Side-chain requirements of a nanobody modelled against Nodulation protein L

The starting design is a 115-residue nanobody that sits across a patch of helices, loops and strands on Nodulation protein L, using all three complementarity-determining regions (CDRs) and part of its framework. Structures and outcomes alike are computed rather than measured, with each mutation's effect inferred from a predicted complex.

Target sequence: MPLKPLMRIHDPESLARGEREFSAEFRAMSQRVLRATELTSRLNVLPFEDEAGKAALFEQLFGQPLPKRVTIYPPFYTDHGLRLELAERVFINQGCTFLDYAGIRLGAGVMVGPKATFITMSHPVDPGERRLYLTGAPIEVEENVWIGAGATLLPGVRIGRDAVIAAGAVVADDVPAASLVAGPKAAVLRQW

Starting nanobody: QVQLVESGGGLVQAGGSLRLSCAASGFDIEYYKMAWYRQAPGKEREWVAAISVNLGSPKYADSVKGRFTISRDNAKNTVYLQMNSLKPEDTAVYYCYVSLDKSYWGQGTQVTVSA

Co-folded model of the target and the binder:
Amino acid sequence: MPLKPLMRIHDPESLARGEREFSAEFRAMSQRVLRATELTSRLNVLPFEDEAGKAALFEQLFGQPLPKRVTIYPPFYTDHGLRLELAERVFINQGCTFLDYAGIRLGAGVMVGPKATFITMSHPVDPGERRLYLTGAPIEVEENVWIGAGATLLPGVRIGRDAVIAAGAVVADDVPAASLVAGPKAAVLRQW
Amino acid sequence: QVQLVESGGGLVQAGGSLRLSCAASGFDIEYYKMAWYRQAPGKEREWVAAISVNLGSPKYADSVKGRFTISRDNAKNTVYLQMNSLKPEDTAVYYCYVSLDKSYWGQGTQVTVSA
Repeated sequence: MPLKPLMRIHDPESLARGEREFSAEFRAMSQRVLRATELTSRLNVLPFEDEAGKAALFEQLFGQPLPKRVTIYPPFYTDHGLRLELAERVFINQGCTFLDYAGIRLGAGVMVGPKATFITMSHPVDPGERRLYLTGAPIEVEENVWIGAGATLLPGVRIGRDAVIAAGAVVADDVPAASLVAGPKAAVLRQW
Repeated sequence: QVQLVESGGGLVQAGGSLRLSCAASGFDIEYYKMAWYRQAPGKEREWVAAISVNLGSPKYADSVKGRFTISRDNAKNTVYLQMNSLKPEDTAVYYCYVSLDKSYWGQGTQVTVSA
């Protein structure tokens, strides 16, 4: 599935002049990445019971308060935060990472197991283009989906209502509603 | 230099309408989620509405859903809050907010809704 260009890294007028100044969008994204990193570094060292401190940092990460009955257990990681949309009753377990620049939406009641990774941004595979623009596509997770521990969701996937993503799965394609998807299970290769 | 300047507040009777504006300078609002908060006398500041950049539709606090509409005009670098069907409990100082390299707040604009 080819990803579409999402953002030029350099200013087109600058390139026309033989220069390589960053585009306005890339500068804004870069500034936000630094801010989000600073915020998560502070969030992830707070005492767990410091509810006011966590709430204040989440508000700055998301640009608004958490929705009703949303639970996030630190450590929490994002490189942006402002493009992660959480519906009510979403649960995010420890160690999850959201690279949300192209948009991530988690529907009501979604449960995310520990160390899950959501990726909406990428680079062109062509070495000649790799540093010229970023590619990406949004991730959309419908209501009541259960995402297993260590799962990875790649750019552009849509996960249907009530689906289950097994632990460790790498999801590169859309998942139908009420479906279980999994990667290969471990097998005994040798005993001592 | 980042600045947020609110305007449009005033005195209005219950049931009336006001439109608040937040003129931003020092950054391009088109790349950031923008929000409105309010603070009534003797109360803590509370979130009212936010407008996202990408996927998300505008979001509202339960107390204002259906009555308030947040919007933006990127060409004018301005965010708006249209407030309809105003109630006395909407009386507050309204603040514009953005999270950039740090939190930035406007000076606020007073909205007073008389019974």

Residues are numbered sequentially along each chain, without an antibody numbering scheme. CDR1 lies between the target's helix at Ala24 to Ala28 and its loop at Gly63 and Gln64. CDR2 covers the target's Arg83, Glu85 and Gly103, while CDR3 meets its helical Arg32, Arg35 and Gln60. Each mutant is compared with the parent, the best design up to that point.

With lysine in place of Ser99, in CDR3, computed binding goes down. The serine hydrogen-bonds to the target's Arg32 through both backbone and side chain, and rests against Gln60 while bonding to its backbone. The mutant cannot be placed reliably, so its contacts are unknown, but a long cation is probably a poor substitute for a compact hydroxyl beside an arginine.

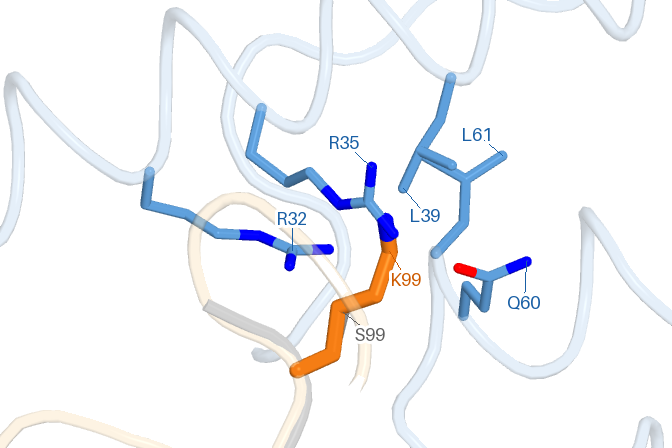
Lysine in place of Ser99, laid onto the parent's pose near target Arg32, Arg35 and Gln60, with the old side chain gray, the new one orange and target residues blue. Here and below, any dashes link polar atoms that lie close in one sampled model; only those that persist from model to model count as bonds in the text.

Serine in place of Lys33, in CDR1, is predicted to impair binding severely. The lysine lies along the target's Phe62, Gly63 and Leu82, hydrogen-bonds to Gln64 and the Phe62 backbone, and forms a salt bridge with Glu85. Serine presumably lacks the reach to join these groups, and no dependable pose emerges.

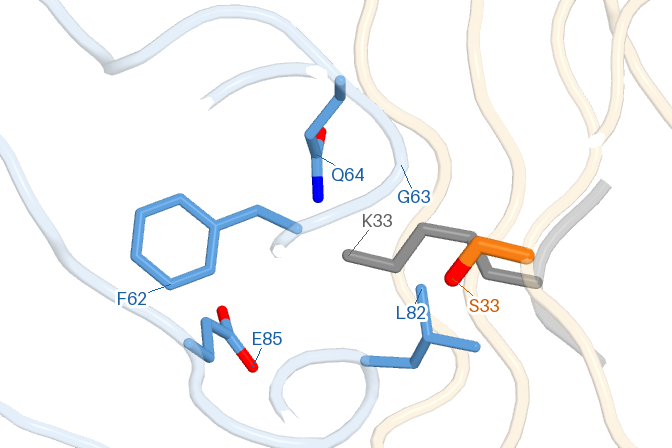
Serine in place of Lys33, with target Phe62, Gly63, Gln64, Leu82 and Glu85.

Valine in place of Lys33 also lowers computed binding and leaves the pose uncertain. Valine offers some hydrocarbon surface, but it is short and has no counterpart to the amino group that engages the target's Phe62, Gln64 and Glu85.

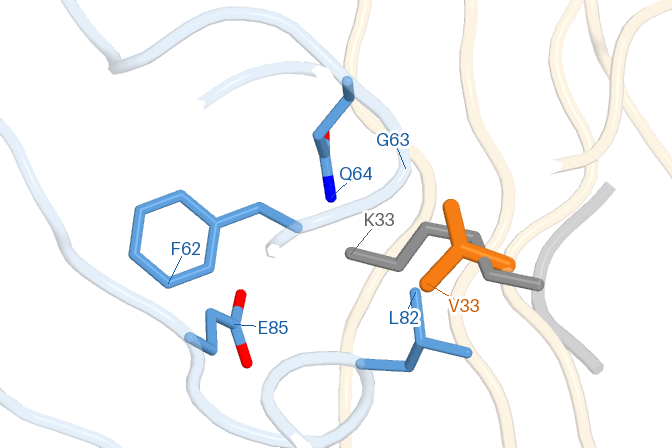
Valine in place of Lys33, with target Phe62, Gln64, Leu82 and Glu85.

Back in CDR3, valine in place of Ser99 brings a large fall in computed binding, with no well-defined complex. Valine is much nearer serine in size than lysine is, yet its side chain cannot hydrogen-bond. This points to the hydroxyl as what the site between the target's Arg32 and Gln60 needs.

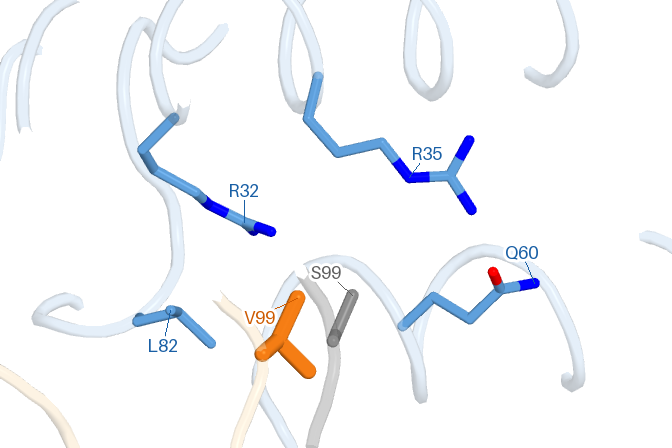
Valine in place of Ser99, with target Arg32, Arg35, Gln60 and Leu82.

Tyrosine in place of Asn54, in CDR2, leaves computed binding about level. The asparagine lies against the target's Arg83 and hydrogen-bonds both to it and to the Tyr101 backbone. Tyrosine keeps only the packing on Arg83, so either those bonds add little or the ring makes up for them. The parent retains asparagine.

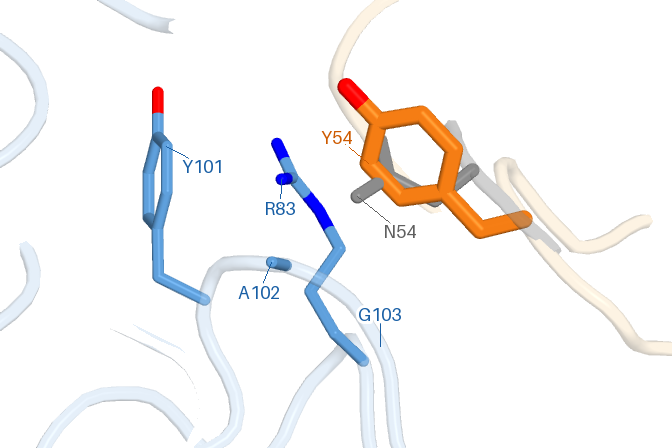
Tyrosine in place of Asn54, with target Arg83, Tyr101, Ala102 and Gly103.

Threonine in place of Lys33 is predicted to impair binding greatly, and the nanobody's placement is again unresolved. Combining a hydroxyl with valine's branched shape does not replace lysine. All three substitutes are short and uncharged, so they cannot show whether length or charge matters more beside the target's Gln64 and Glu85.

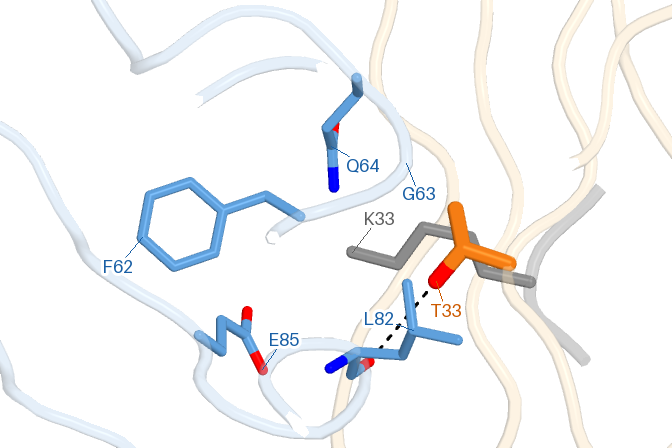
Threonine in place of Lys33, with target Phe62, Gly63, Gln64 and Glu85.

Computed binding drops with serine in place of Leu55, in CDR2. The leucine covers the target's Gly103, Ile104 and Pro138, a largely nonpolar patch. The mutant has no trustworthy pose, but a small polar side chain would be expected to leave that surface poorly covered.

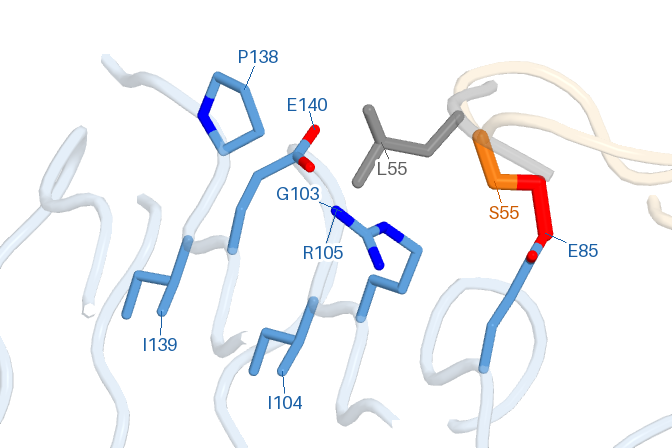
Serine in place of Leu55, with target Gly103, Ile104, Pro138 and Glu140.

Proline in place of Ala35, at the end of CDR1, sends computed binding sharply down and yields no settled pose. The alanine only grazes the target's Gly63, so lost contact hardly explains this. Proline restricts the backbone and removes its amide hydrogen, and may disturb the nanobody strand that supports the neighbouring Lys33.

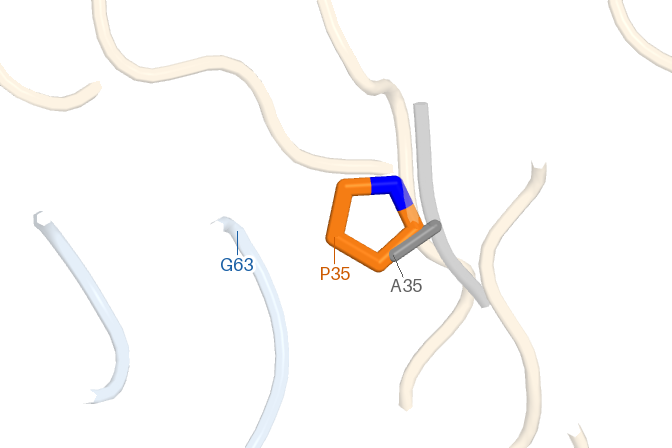
Proline in place of Ala35, with target Gly63.

Glutamine in place of Leu100, in CDR3, is predicted to improve binding greatly. The leucine's backbone hydrogen-bonds to the target's Arg35, whereas the glutamine's bonds to Arg32. Neither side chain makes a clear contact, so the size of the gain is not fully explained. A polar residue may suit this arginine-rich surface and let the loop settle differently. This mutant becomes the parent.

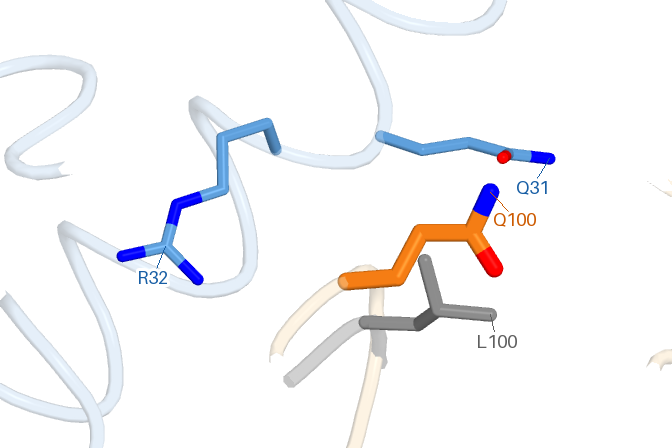
Glutamine in place of Leu100, with target Gln31 and Arg32.

On this new parent, alanine in place of Ser99 causes a steep drop in computed binding, and no reliable pose is found. Alanine differs from serine only by the hydroxyl, so crowding is an unlikely cause. Together with the lysine and valine mutants, it suggests that serine's hydrogen bonding at the target's Arg32 and Gln60 holds CDR3 in place.

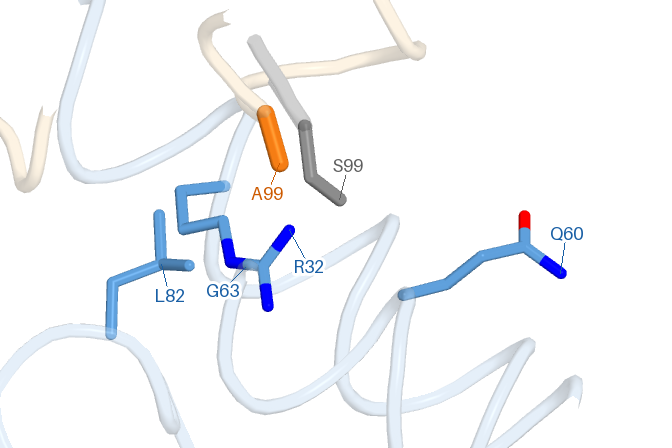
Alanine in place of Ser99, with target Arg32, Gln60, Gly63 and Leu82.

Computed binding goes up with phenylalanine in place of Tyr32, in CDR1. Both rings rest on the target's Ala28 and Leu82, but the tyrosine also hydrogen-bonds to the Ala28 backbone. That bond appears dispensable, and the ring seems to be what this nonpolar spot needs, although the contacts do not show why losing the hydroxyl helps. The mutation is carried forward.

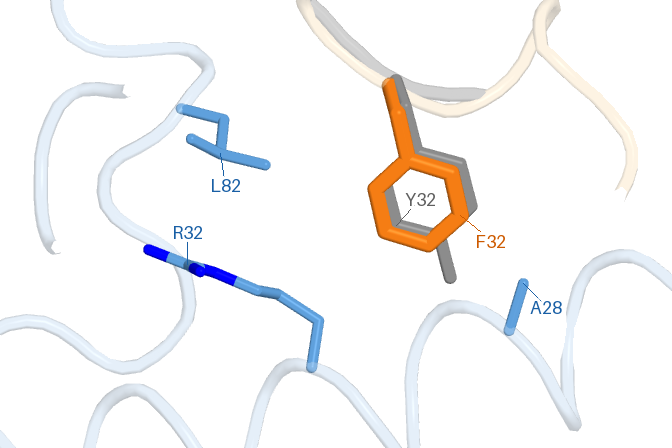
Phenylalanine in place of Tyr32, with target Ala28, Arg32 and Leu82.

Tryptophan in place of Val53, in CDR2, is predicted to impair binding markedly. It keeps valine's contact with the target's Arg83 and adds one with Ala102. However, the nanobody's Asn54 loses its hydrogen bond and packing with Arg83, and its Phe32 comes away from the target's Ala28. The bulky indole probably gains its extra surface by displacing neighbours in two loops.

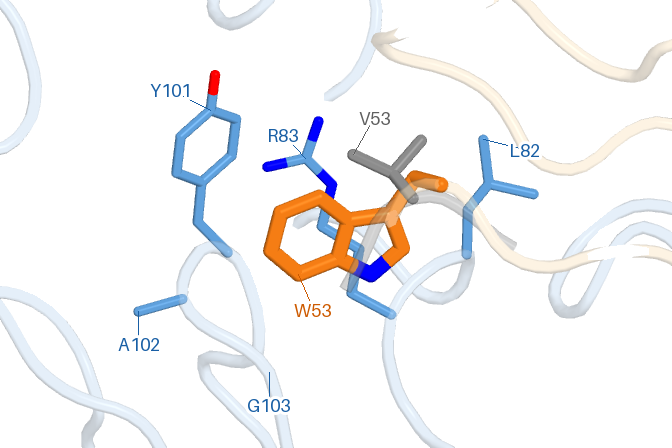
Tryptophan in place of Val53, with target Leu82, Arg83 and Ala102.

Glutamate in place of Ser103, in CDR3, raises computed binding. The serine hydrogen-bonds to the target's Gln60; the longer glutamate lies against Gln60 and forms a salt bridge with Arg35. Complementing this positive helix face is the likely benefit, and it comes even though the nanobody's Lys33 loses its salt bridge to the target's Glu85. The glutamate joins the parent.

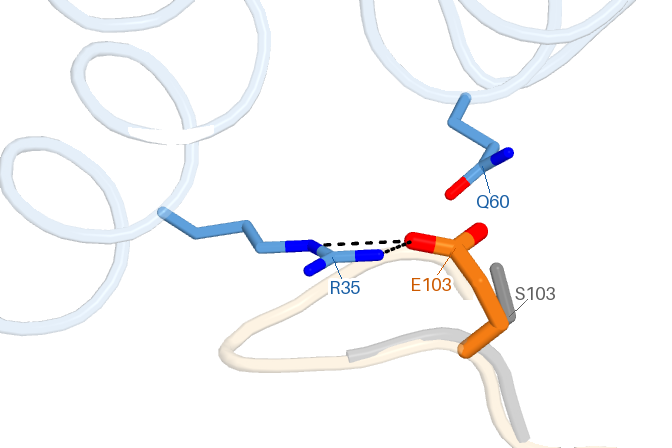
Glutamate in place of Ser103, with target Arg35 and Gln60.

Serine in place of Lys102, one position earlier, makes no appreciable difference to computed binding. Either residue merely brushes the target's Arg35, although the nanobody's Glu103 now also packs against that arginine. Removing a positive charge here might be expected to help, but the position seems too peripheral to matter, and lysine stays.

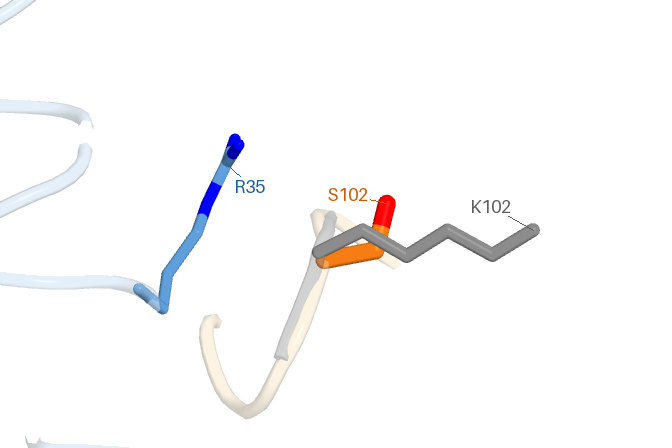
Serine in place of Lys102, with target Arg35.

Tyrosine in place of Phe32, a reversal of the earlier mutation, leaves computed binding essentially unchanged. The ring still rests on the target's Ala28 and Leu82, the bond to the Ala28 backbone returns, and the nanobody's Lys33 regains its salt bridge with Glu85. Phenylalanine's earlier advantage is therefore not evident once Glu103 is present, and may depend on context. The parent keeps phenylalanine.

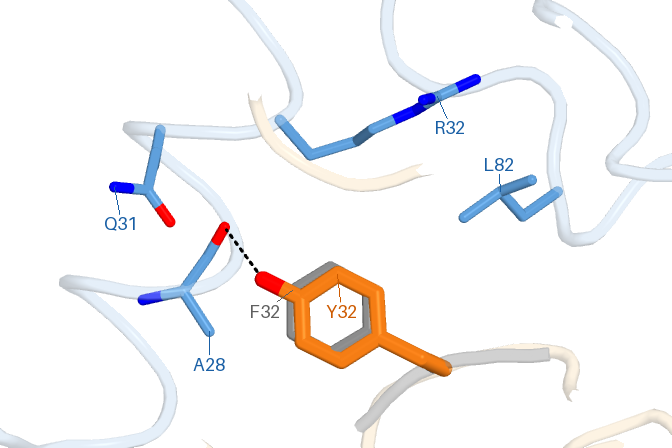
Tyrosine in place of Phe32, with target Ala28, Gln31, Arg32 and Leu82.

Isoleucine in place of Gln100 is predicted to impair binding. It packs against the target's Gln31 but gives up the backbone hydrogen bond to Arg32, and the return of the salt bridge between nanobody Lys33 and target Glu85 does not compensate. Leucine and isoleucine both lack that bond to Arg32 and both trail glutamine, suggesting that aliphatic side chains favor a less suitable loop shape.

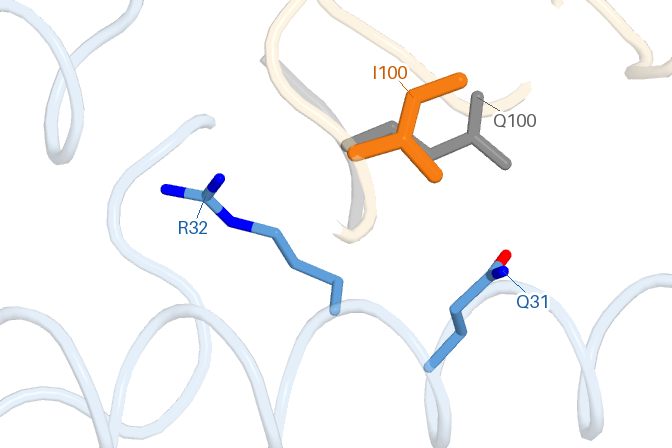
Isoleucine in place of Gln100, with target Gln31 and Arg32.

With phenylalanine in place of Tyr97, at the base of CDR3, computed binding declines. Both rings lie on the target's Gly63, so the contacts offer no explanation. The hydroxyl may serve the polar surroundings or the nanobody's own structure, and the result warns against transferring a mutation from one tyrosine to another.

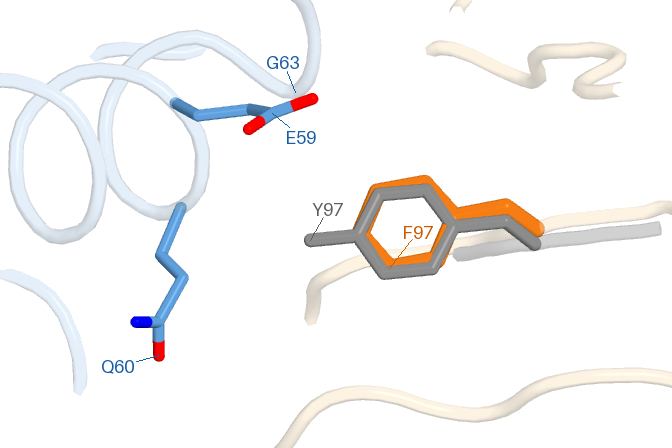
Phenylalanine in place of Tyr97, with target Glu59, Gln60 and Gly63.

Serine in place of Phe32 lowers computed binding substantially. The ring's packing on the target's Ala28 and Leu82 disappears, and serine finds no lasting contact. The nanobody's Tyr31 also leaves Ala28, and its Ser99 loses the backbone bond to the target's Arg32. An aromatic ring here, whether phenylalanine or tyrosine, apparently steadies both CDR1 and CDR3.

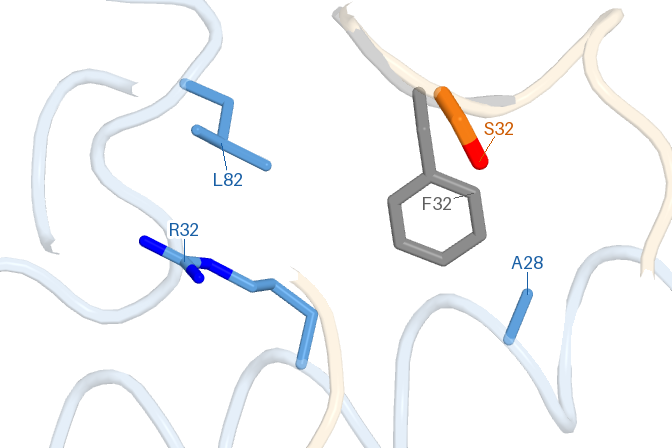
Serine in place of Phe32, with target Ala28, Arg32 and Leu82.

The best design overall carries phenylalanine in place of Tyr32, glutamine in place of Leu100 and glutamate in place of Ser103. Its interface is modelled with confidence, and it is predicted to bind far better than the starting design.

Final nanobody: QVQLVESGGGLVQAGGSLRLSCAASGFDIEYFKMAWYRQAPGKEREWVAAISVNLGSPKYADSVKGRFTISRDNAKNTVYLQMNSLKPEDTAVYYCYVSQDKEYWGQGTQVTVSA

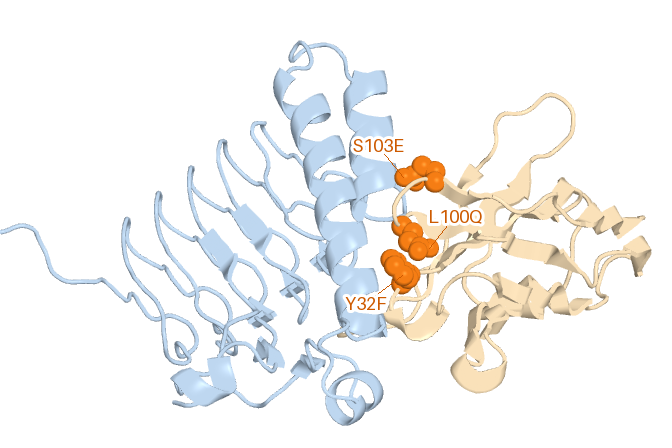
The whole final complex, with the target pale blue, the nanobody pale orange and the side chains that differ from the start as orange spheres.

Against this target, the predictions favor polar CDR3 residues along the helical face: serine at nanobody position 99 to bond with the target's Arg32 and Gln60, glutamine at 100, and glutamate at 103 to pair with Arg35. They favor an aromatic ring at 32 over the target's Ala28 and Leu82, leucine at 55 over Gly103, Ile104 and Pro138, and tyrosine at 97 beside Gly63. Position 33 prefers lysine, which reaches the target's Phe62 backbone and Gln64, although its salt bridge to Glu85 appears optional. The nanobody's Tyr37, Trp47, Ser52, Lys59 and Asp62 also contact the target in both the starting and final models, but their importance is untested.

Nanobody positions 54 and 102 tolerate the one substitution tried at each. The predictions argue against short side chains at 33, loss of the hydroxyl at 97 or 99, small polar residues at 32 or 55, aliphatic residues at 100, proline at 35 and the bulk of tryptophan at 53.